The target is the PilZN domain-containing flagellar brake protein YcgR from Bordetella, with the sequence: MHSATDPSDHESWLQSGSDIRHALSSLSHPASLVQARDDRGMQWAVRVLGLDARSRLFFWRPDGTDVRQADTLAQRLASAPLEFTAKAHDGAWMQFRTERPSVVRFDDGSMLMVSPFPTRLRREFGAH

The starting design is a minibinder of 63 residues: LDAEGFSGEQQVVLRANHEREKQLFIAARDSLKRQIAVADGKTRRKLEAILRGLIGILKERYL

Predicted starting complex, target first:
Amino acid sequence: MHSATDPSDHESWLQSGSDIRHALSSLSHPASLVQARDDRGMQWAVRVLGLDARSRLFFWRPDGTDVRQADTLAQRLASAPLEFTAKAHDGAWMQFRTERPSVVRFDDGSMLMVSPFPTRLRREFGAH
Amino acid sequence: LDAEGFSGEQQVVLRANHEREKQLFIAARDSLKRQIAVADGKTRRKLEAILRGLIGILKERYL
């Protein structure tokens, strides 16, 4: 297992838990642009709100003006694994796939999406 | 909320979004506490892990 790592290939994939945590944490910055893509190819702007490294979960919601159909959207987004693409505030492009999220619903009708960390995360600097 | 580098209109939107997110986390915290009080077993442990994460985010970013 000595294949010389192409620097481009090595820099593209993060696999350590610490590196993945740091990459995800950067997406909570308000200038970050994050999209989730479902298994039907529909894309949704999302807002990453934070993470918990101990449980290996990150928290997010669909971004945009509140729609009266938020519960239906959450059910759709929670139905299958999701692919996230993002541009962090420092200019890095990121792409990762996670298992299906959980929806946590609250008494006032609000909700929060909860996703496990991905097992690997693609990150590219300088690409747009 | 750090809004450096944003226009006045952008800053208004960012502050409104920040406040909306804060209220989301407060509601989530309070609701999770109630759900935990009646949950047992693995469900309770899952909810407690989520609550711990939410409290941490609240303290670090919103309070």

The site lies mostly on the target's strands, where Leu49, Gly50, Phe59, Val104, Phe106 and Leu112 form a largely nonpolar surface, with charged Arg47 and Asp107 nearby. The binder lays two helices across it. The first covers the target's Leu49 and Phe106, and the second its Gly50 and Phe59. Every structure and outcome here is a computed prediction, untested by experiment. Each trial makes one swap in the current lead, which at first is the starting design.

Q: Should L54Q go into the affinity-maturation round?

A: No; it is predicted to undermine binding. Leu54, on the binder's second helix, rests against the target's Phe59. With glutamine there, the binder has no reliable placement on the target. A polar amide is probably a poor substitute for a hydrocarbon beside that ring.

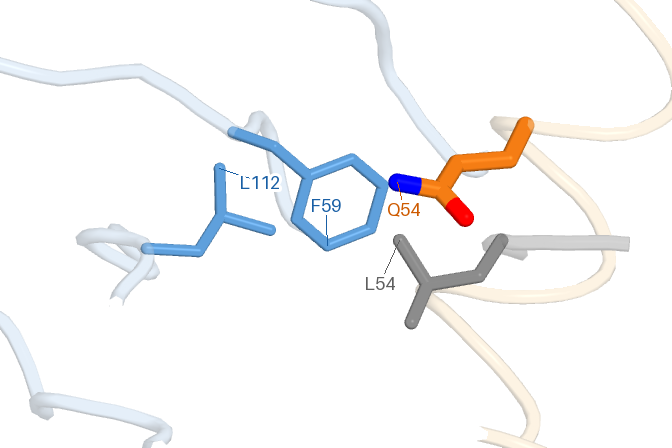
L54Q near target Phe59 and Leu112, with the old side chain in gray, the new one in orange and target residues in blue. Throughout, dashed lines are the polar contacts of just the one model drawn; the description keeps to bonds found in a majority of the models.

Q: Could you say whether R34K is a favourable change for binding the target?

A: It is neutral in the prediction, so the lead keeps Arg34. This first-helix arginine forms a salt bridge with the target's Asp107, and lysine does the same. Either positive side chain appears to serve.

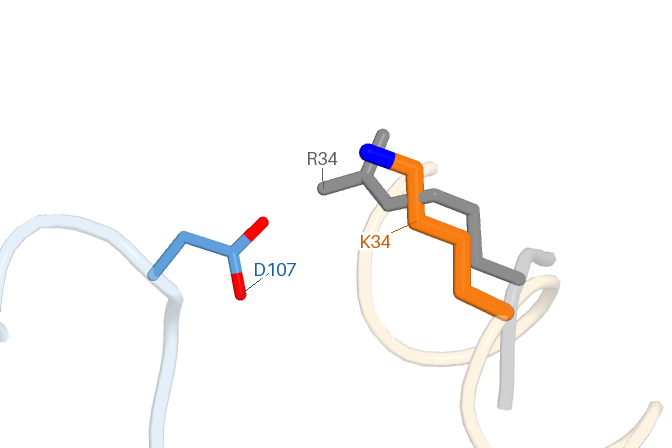
R34K beside target Asp107.

Q: True or false: the R61G variant binds less tightly than the current lead.

A: True, as modelled. The binder's Arg61, near the end of the second helix, hydrogen-bonds to the backbone of target Leu49, although it also lies close to the like charge of target Arg47. Glycine removes that charge, yet leaves the binding geometry uncertain. Losing the side chain and loosening the helix may cost more than any relief from repulsion.

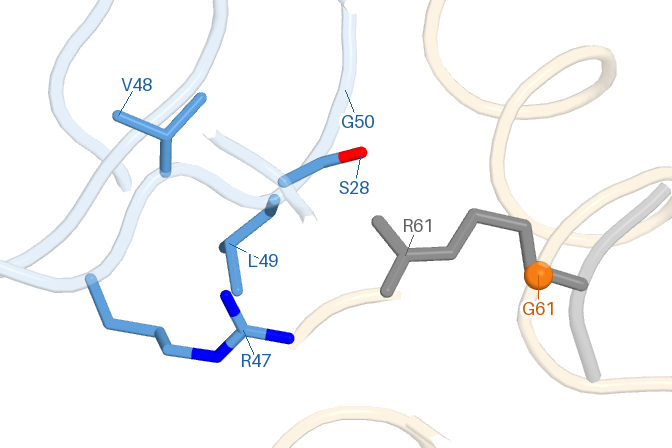
R61G laid onto the earlier design's pose, near target Ser28, Arg47 and Leu49.

Q: Does L54D bring about stronger binding than that of the current lead?

A: No, predicted binding weakens. Aspartate replaces the leucine that meets target Phe59, and no dependable complex emerges. As with glutamine, the likely trouble is a polar group against a nonpolar surface, here a charge that is costly to strip of water.

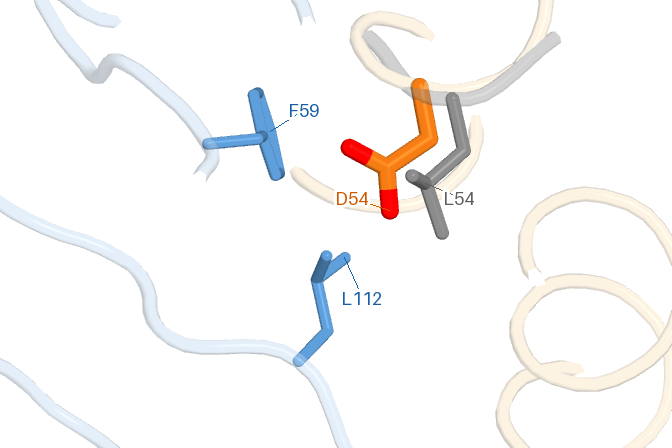
L54D laid onto the earlier design's pose, with target Phe59 and Leu112.

Q: Which bin does A28V belong in: stronger binder, weaker binder, or no change?

A: Weaker binder, by prediction. Ala28 on the first helix sits against target Phe106, and the valine variant cannot be placed with confidence. There may be room for little more than a methyl group, and branched valine also suits a helix less well.

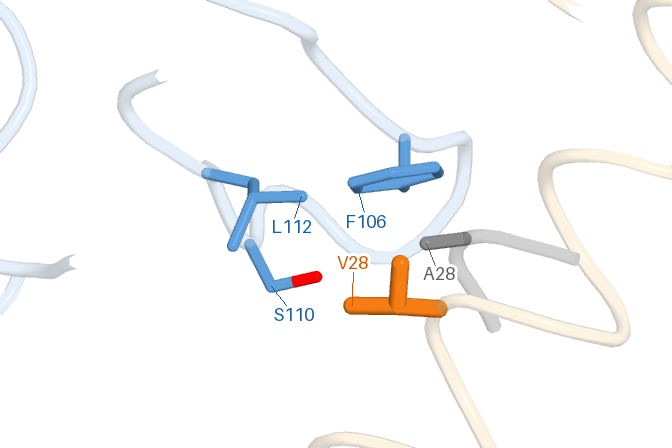
A28V among target Phe106, Ser110 and Leu112.

Q: Should I57Y be included in affinity maturation?

A: Optional; computed binding seems unaffected, and Ile57 stays. This second-helix isoleucine lies on target Gly50 and Phe59. Tyrosine keeps both contacts, reaches target Leu51 and hydrogen-bonds to the backbone of target Leu49. Elsewhere the first helix gains some packing and loses some, while binder Lys46 nears the like charge of target Arg100. The gains and losses may simply cancel.

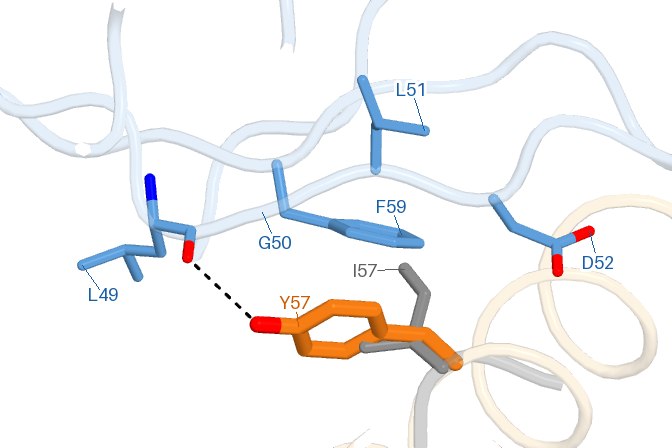
I57Y with the old binder laid onto the new pose, near target Leu49, Gly50, Leu51 and Phe59.

Q: May I ask whether G53S is a favourable change for binding?

A: It is predicted to be neither favourable nor harmful, and is not carried forward. Gly53 on the second helix only grazes target Asp52 and Phe59. Serine packs against both and hydrogen-bonds to target Asp52 and Ser55, and the first helix gains contacts too. These additions do not explain the flat result, a reminder that more contacts need not mean a better design.

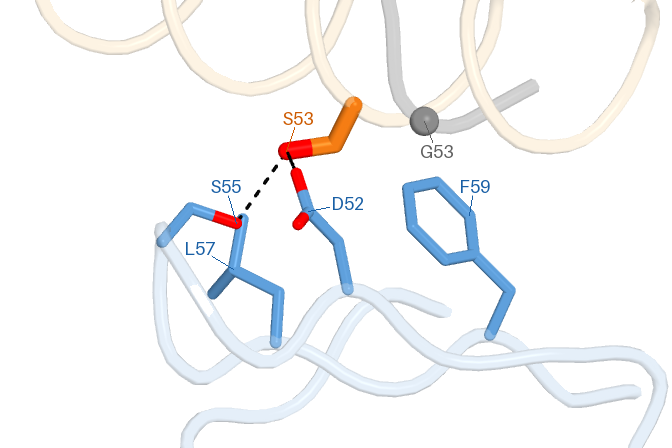
G53S near target Asp52, Ser55 and Phe59.

Q: True or false: F25A gives a looser binder than the current lead.

A: True, it is expected to bind less tightly. Phe25 on the first helix presses its ring against target Leu49 and Leu112. Once it is cut back to alanine, the binder finds no convincing position. A methyl group presumably cannot cover the nonpolar surface between those leucines.

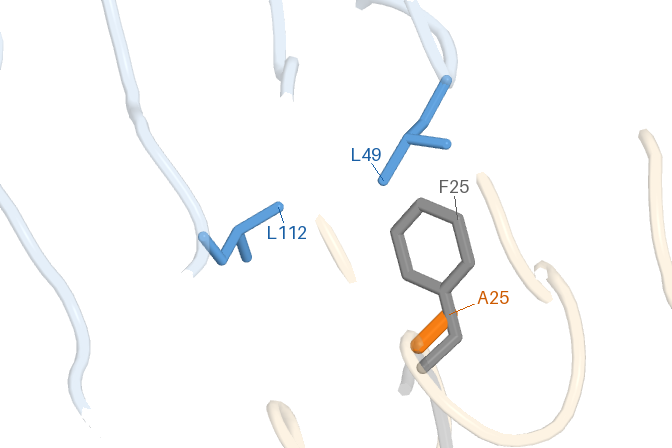
F25A with target Leu49 and Leu112.

Q: Does A49R produce stronger binding than the current lead shows?

A: Yes, stronger binding is predicted, and this variant becomes the current lead. Ala49 on the second helix scarcely reaches target Ser55. Arginine hydrogen-bonds to the backbone of that loop residue and lies along target Leu57, while binder Leu24 gains a contact with the target's Arg61. The long side chain seems to span a gap that alanine leaves open.

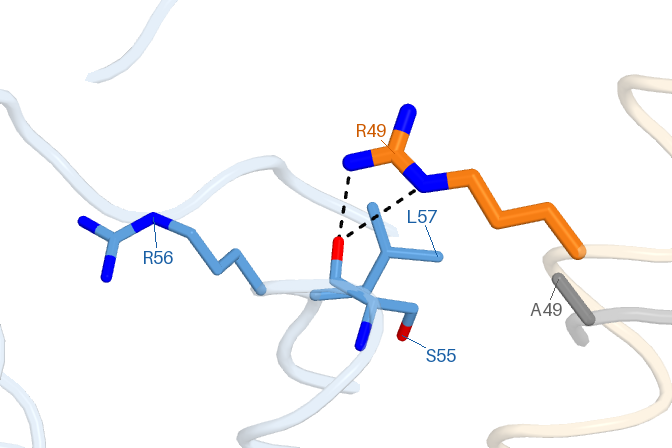
A49R beside target Ser55, Arg56 and Leu57.

Q: How would you sort E21Y: stronger binder, weaker binder, or no change?

A: No change in modelled binding, so Glu21 remains. From the first helix, this glutamate forms a salt bridge with target Arg47 and touches target Leu49. Tyrosine keeps only the Leu49 contact, while binder Ser31 gains a hydrogen bond to the backbone of target Arg105. Perhaps the salt bridge is worth little, or perhaps its loss is offset.

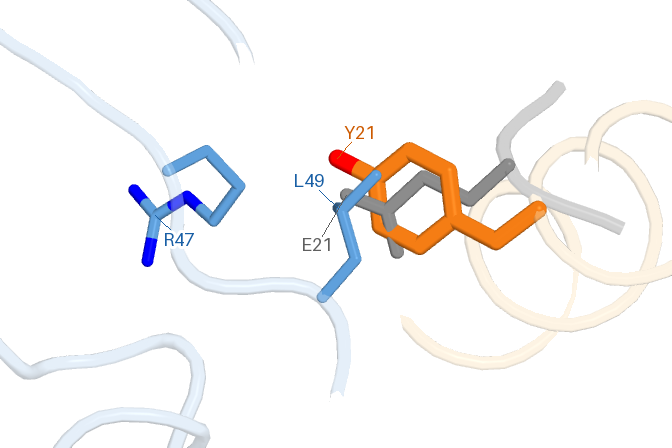
E21Y with target Arg47 and Leu49.

Q: Should I57T go into the affinity-maturation round?

A: Yes; it boosts predicted binding greatly, and joins Arg49 in the current lead. In the preceding lead, Ile57 contacts target Gly50, Leu51 and Phe59. Threonine preserves all of that and adds a hydrogen bond to the Leu51 backbone. It is branched like isoleucine, but smaller and equipped with a hydroxyl, which probably lets it satisfy the strand's backbone while still fitting closely. The gain comes even though binder Ser31 and Ile50 lose their packing against target Phe106 and Phe59, respectively.

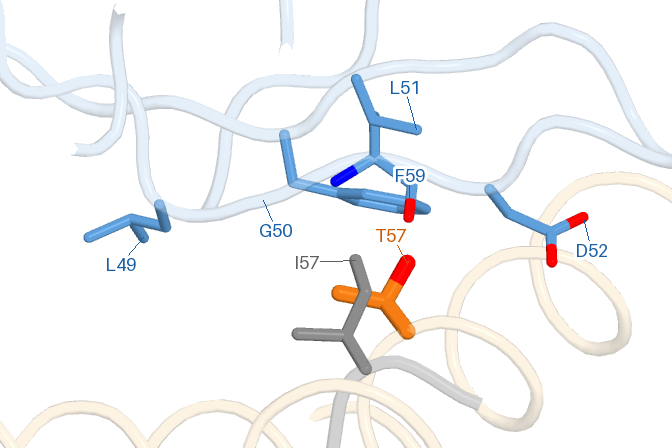
I57T near target Gly50, Leu51, Asp52 and Phe59.

Q: Would you say that R61Y is a favourable change for binding the target?

A: Yes, highly favourable by prediction, and the lead takes it on. The binder's Arg61 hydrogen-bonds to target Ser28 and the Leu49 backbone and packs against Leu49, but sits near positive target Arg47. Tyrosine instead lies over target Gly50 and Leu51 and hydrogen-bonds to target Ser25. Binder Thr57 also gains a bond to the backbone of target Asp52, and binder Phe6 meets target Ala31. Since glycine has no side chain, Gly50 plausibly offers a flat berth for a ring, and removing the repulsion may help as well.

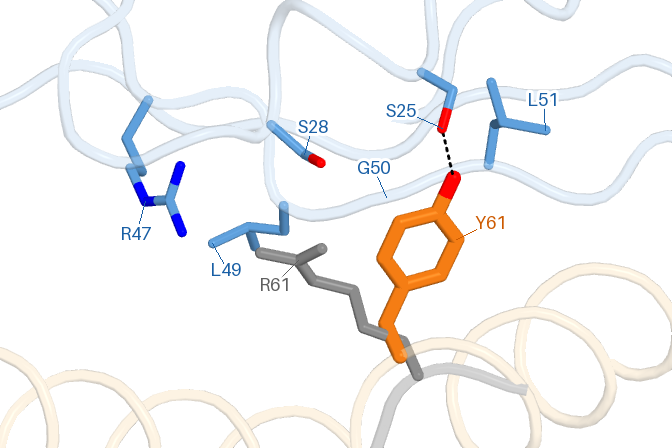
R61Y among target Ser25, Ser28, Arg47, Leu49, Gly50 and Leu51.

Q: True or false: the A3I variant holds the target less tightly than the current lead does.

A: False; computed binding is roughly equal, and Ala3 is kept. It sits in the binder's opening loop with no lasting target contact, and isoleucine merely brushes target Pro30. That probably buries too little surface to matter.

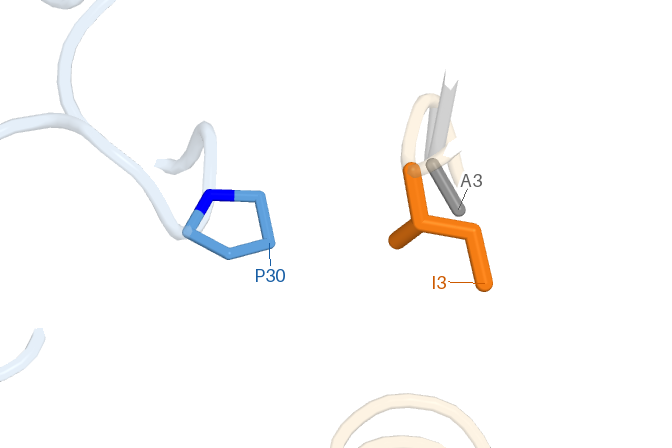
A3I near target Pro30.

Q: Does Y61Q bring about stronger binding than that of the current lead?

A: No, modelled binding weakens. Glutamine hydrogen-bonds to the backbone of target Leu49, but gives up tyrosine's contacts with target Ser25, Gly50 and Leu51. The contacts that binder Phe6 and Thr57 gained alongside tyrosine disappear too. Glutamine is also uncharged, so tyrosine's advantage seems to go beyond escaping the charge of target Arg47.

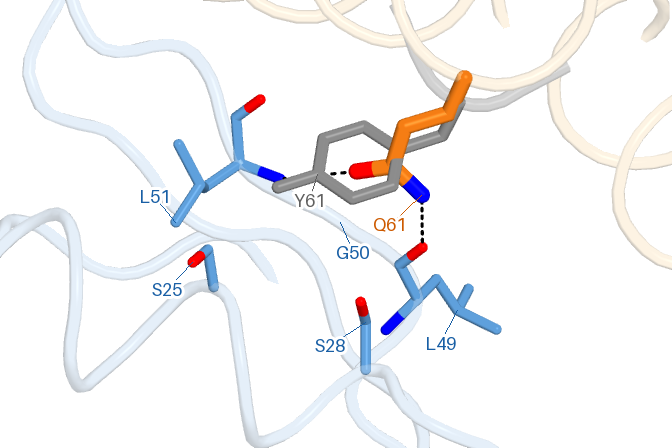
Y61Q with target Ser25, Leu49, Gly50 and Leu51.

Q: Where does N17Q fall: stronger binder, weaker binder, or no change?

A: No change is predicted, and the lead stands. Asn17 on the first helix has no consistent partner on the target, and the longer glutamine only just reaches target Arg47. The position appears too peripheral for so modest a swap to count.

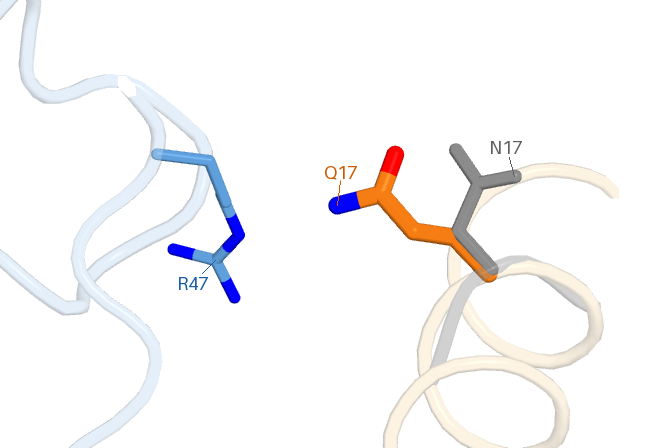
N17Q near target Arg47.

Q: Should T57W be taken into affinity maturation?

A: No; it is predicted to undermine binding severely. Binder Thr57 fits against target Gly50, Leu51 and Phe59 while bonding to the backbone of Leu51 and Asp52. With tryptophan, no trustworthy arrangement of the complex remains. Tyrosine matched isoleucine here in an earlier lead, so a ring is not excluded in itself. More likely, tryptophan both forfeits threonine's bonds and is too bulky for the space now available.

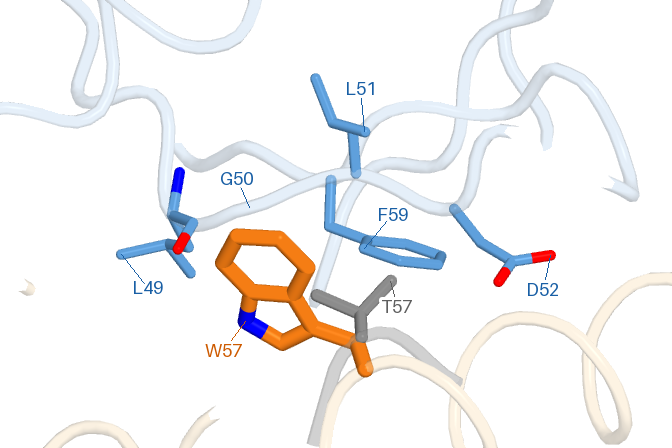
T57W near target Gly50, Leu51, Asp52 and Phe59.

Q: Could you tell me whether R49K is favourable for binding?

A: It is neutral as computed, so Arg49 stays. The arginine bonds to the backbone of target Ser55 and leans on target Leu57, whereas lysine simply rests against Ser55. This suggests that a long, positive side chain reaching the loop matters more than the particular hydrogen bond.

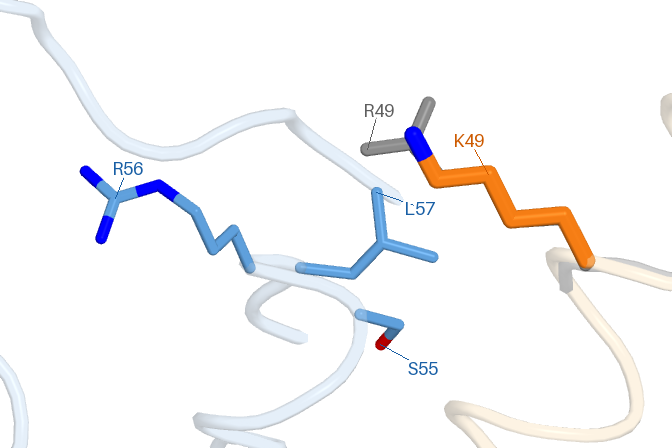
R49K beside target Ser55, Arg56 and Leu57.

Q: True or false: the L54K variant binds less tightly than the current lead.

A: True, and by a wide predicted margin. Binder Leu54 still contacts target Phe59, and with lysine the binder's position becomes uncertain. An amide, a negative charge and a positive charge have now all fared worse here, which points to a need for nonpolar packing.

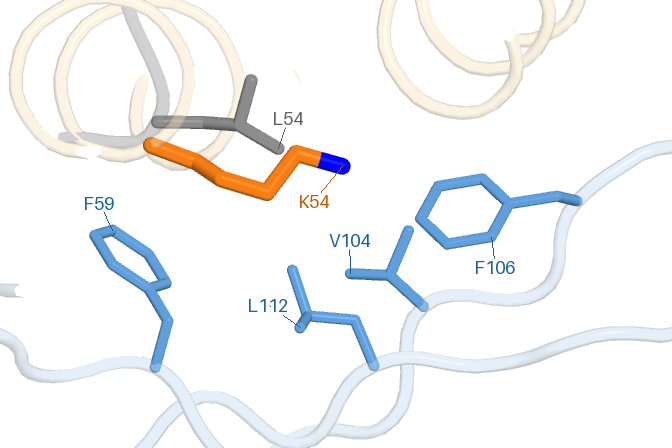
L54K among target Phe59, Val104, Phe106 and Leu112.

Q: Does Y61F strengthen binding relative to the current lead?

A: No; predicted binding about matches the lead, which retains Tyr61. Phenylalanine covers target Gly50 and Leu51 as tyrosine does, but lacks the hydroxyl that bonds to target Ser25. Taken with the glutamine result, this implies that the ring supplies most of the benefit.

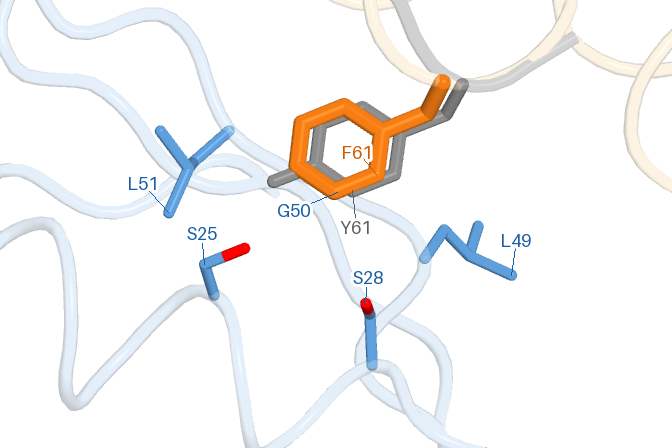
Y61F with target Ser25, Gly50 and Leu51.

The best design of the series carries A49R, I57T and R61Y, and is predicted to bind far better than the start: LDAEGFSGEQQVVLRANHEREKQLFIAARDSLKRQIAVADGKTRRKLERILRGLIGTLKEYYL

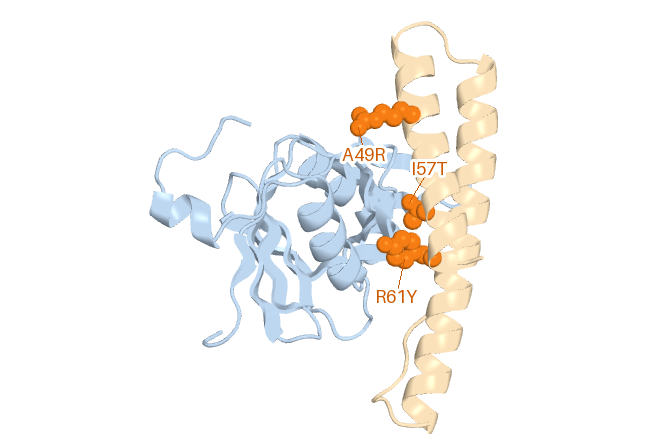
The whole final complex, with the target in pale blue, the binder in pale orange and the side chains that differ from the start as orange spheres.

What, then, does this target want from a binder? The predictions favour a closely fitted nonpolar centre. That means a large side chain like Phe25 against target Leu49, a small one like Ala28 against target Phe106, and a hydrophobic one like Leu54 against target Phe59. Along the second helix, they favour threonine at 57 to bond with the backbone of target Leu51 and Asp52, tyrosine or phenylalanine at 61 to cover target Gly50 and Leu51, and arginine or lysine at 49 to reach target Ser55.

Binder positions 3, 17, 21, 34 and 53 each tolerate the one alternative tried. The predictions argue against polar or charged residues at 54, trimming 25 to alanine, enlarging 28 to valine, tryptophan at 57, and giving up the aromatic ring at 61.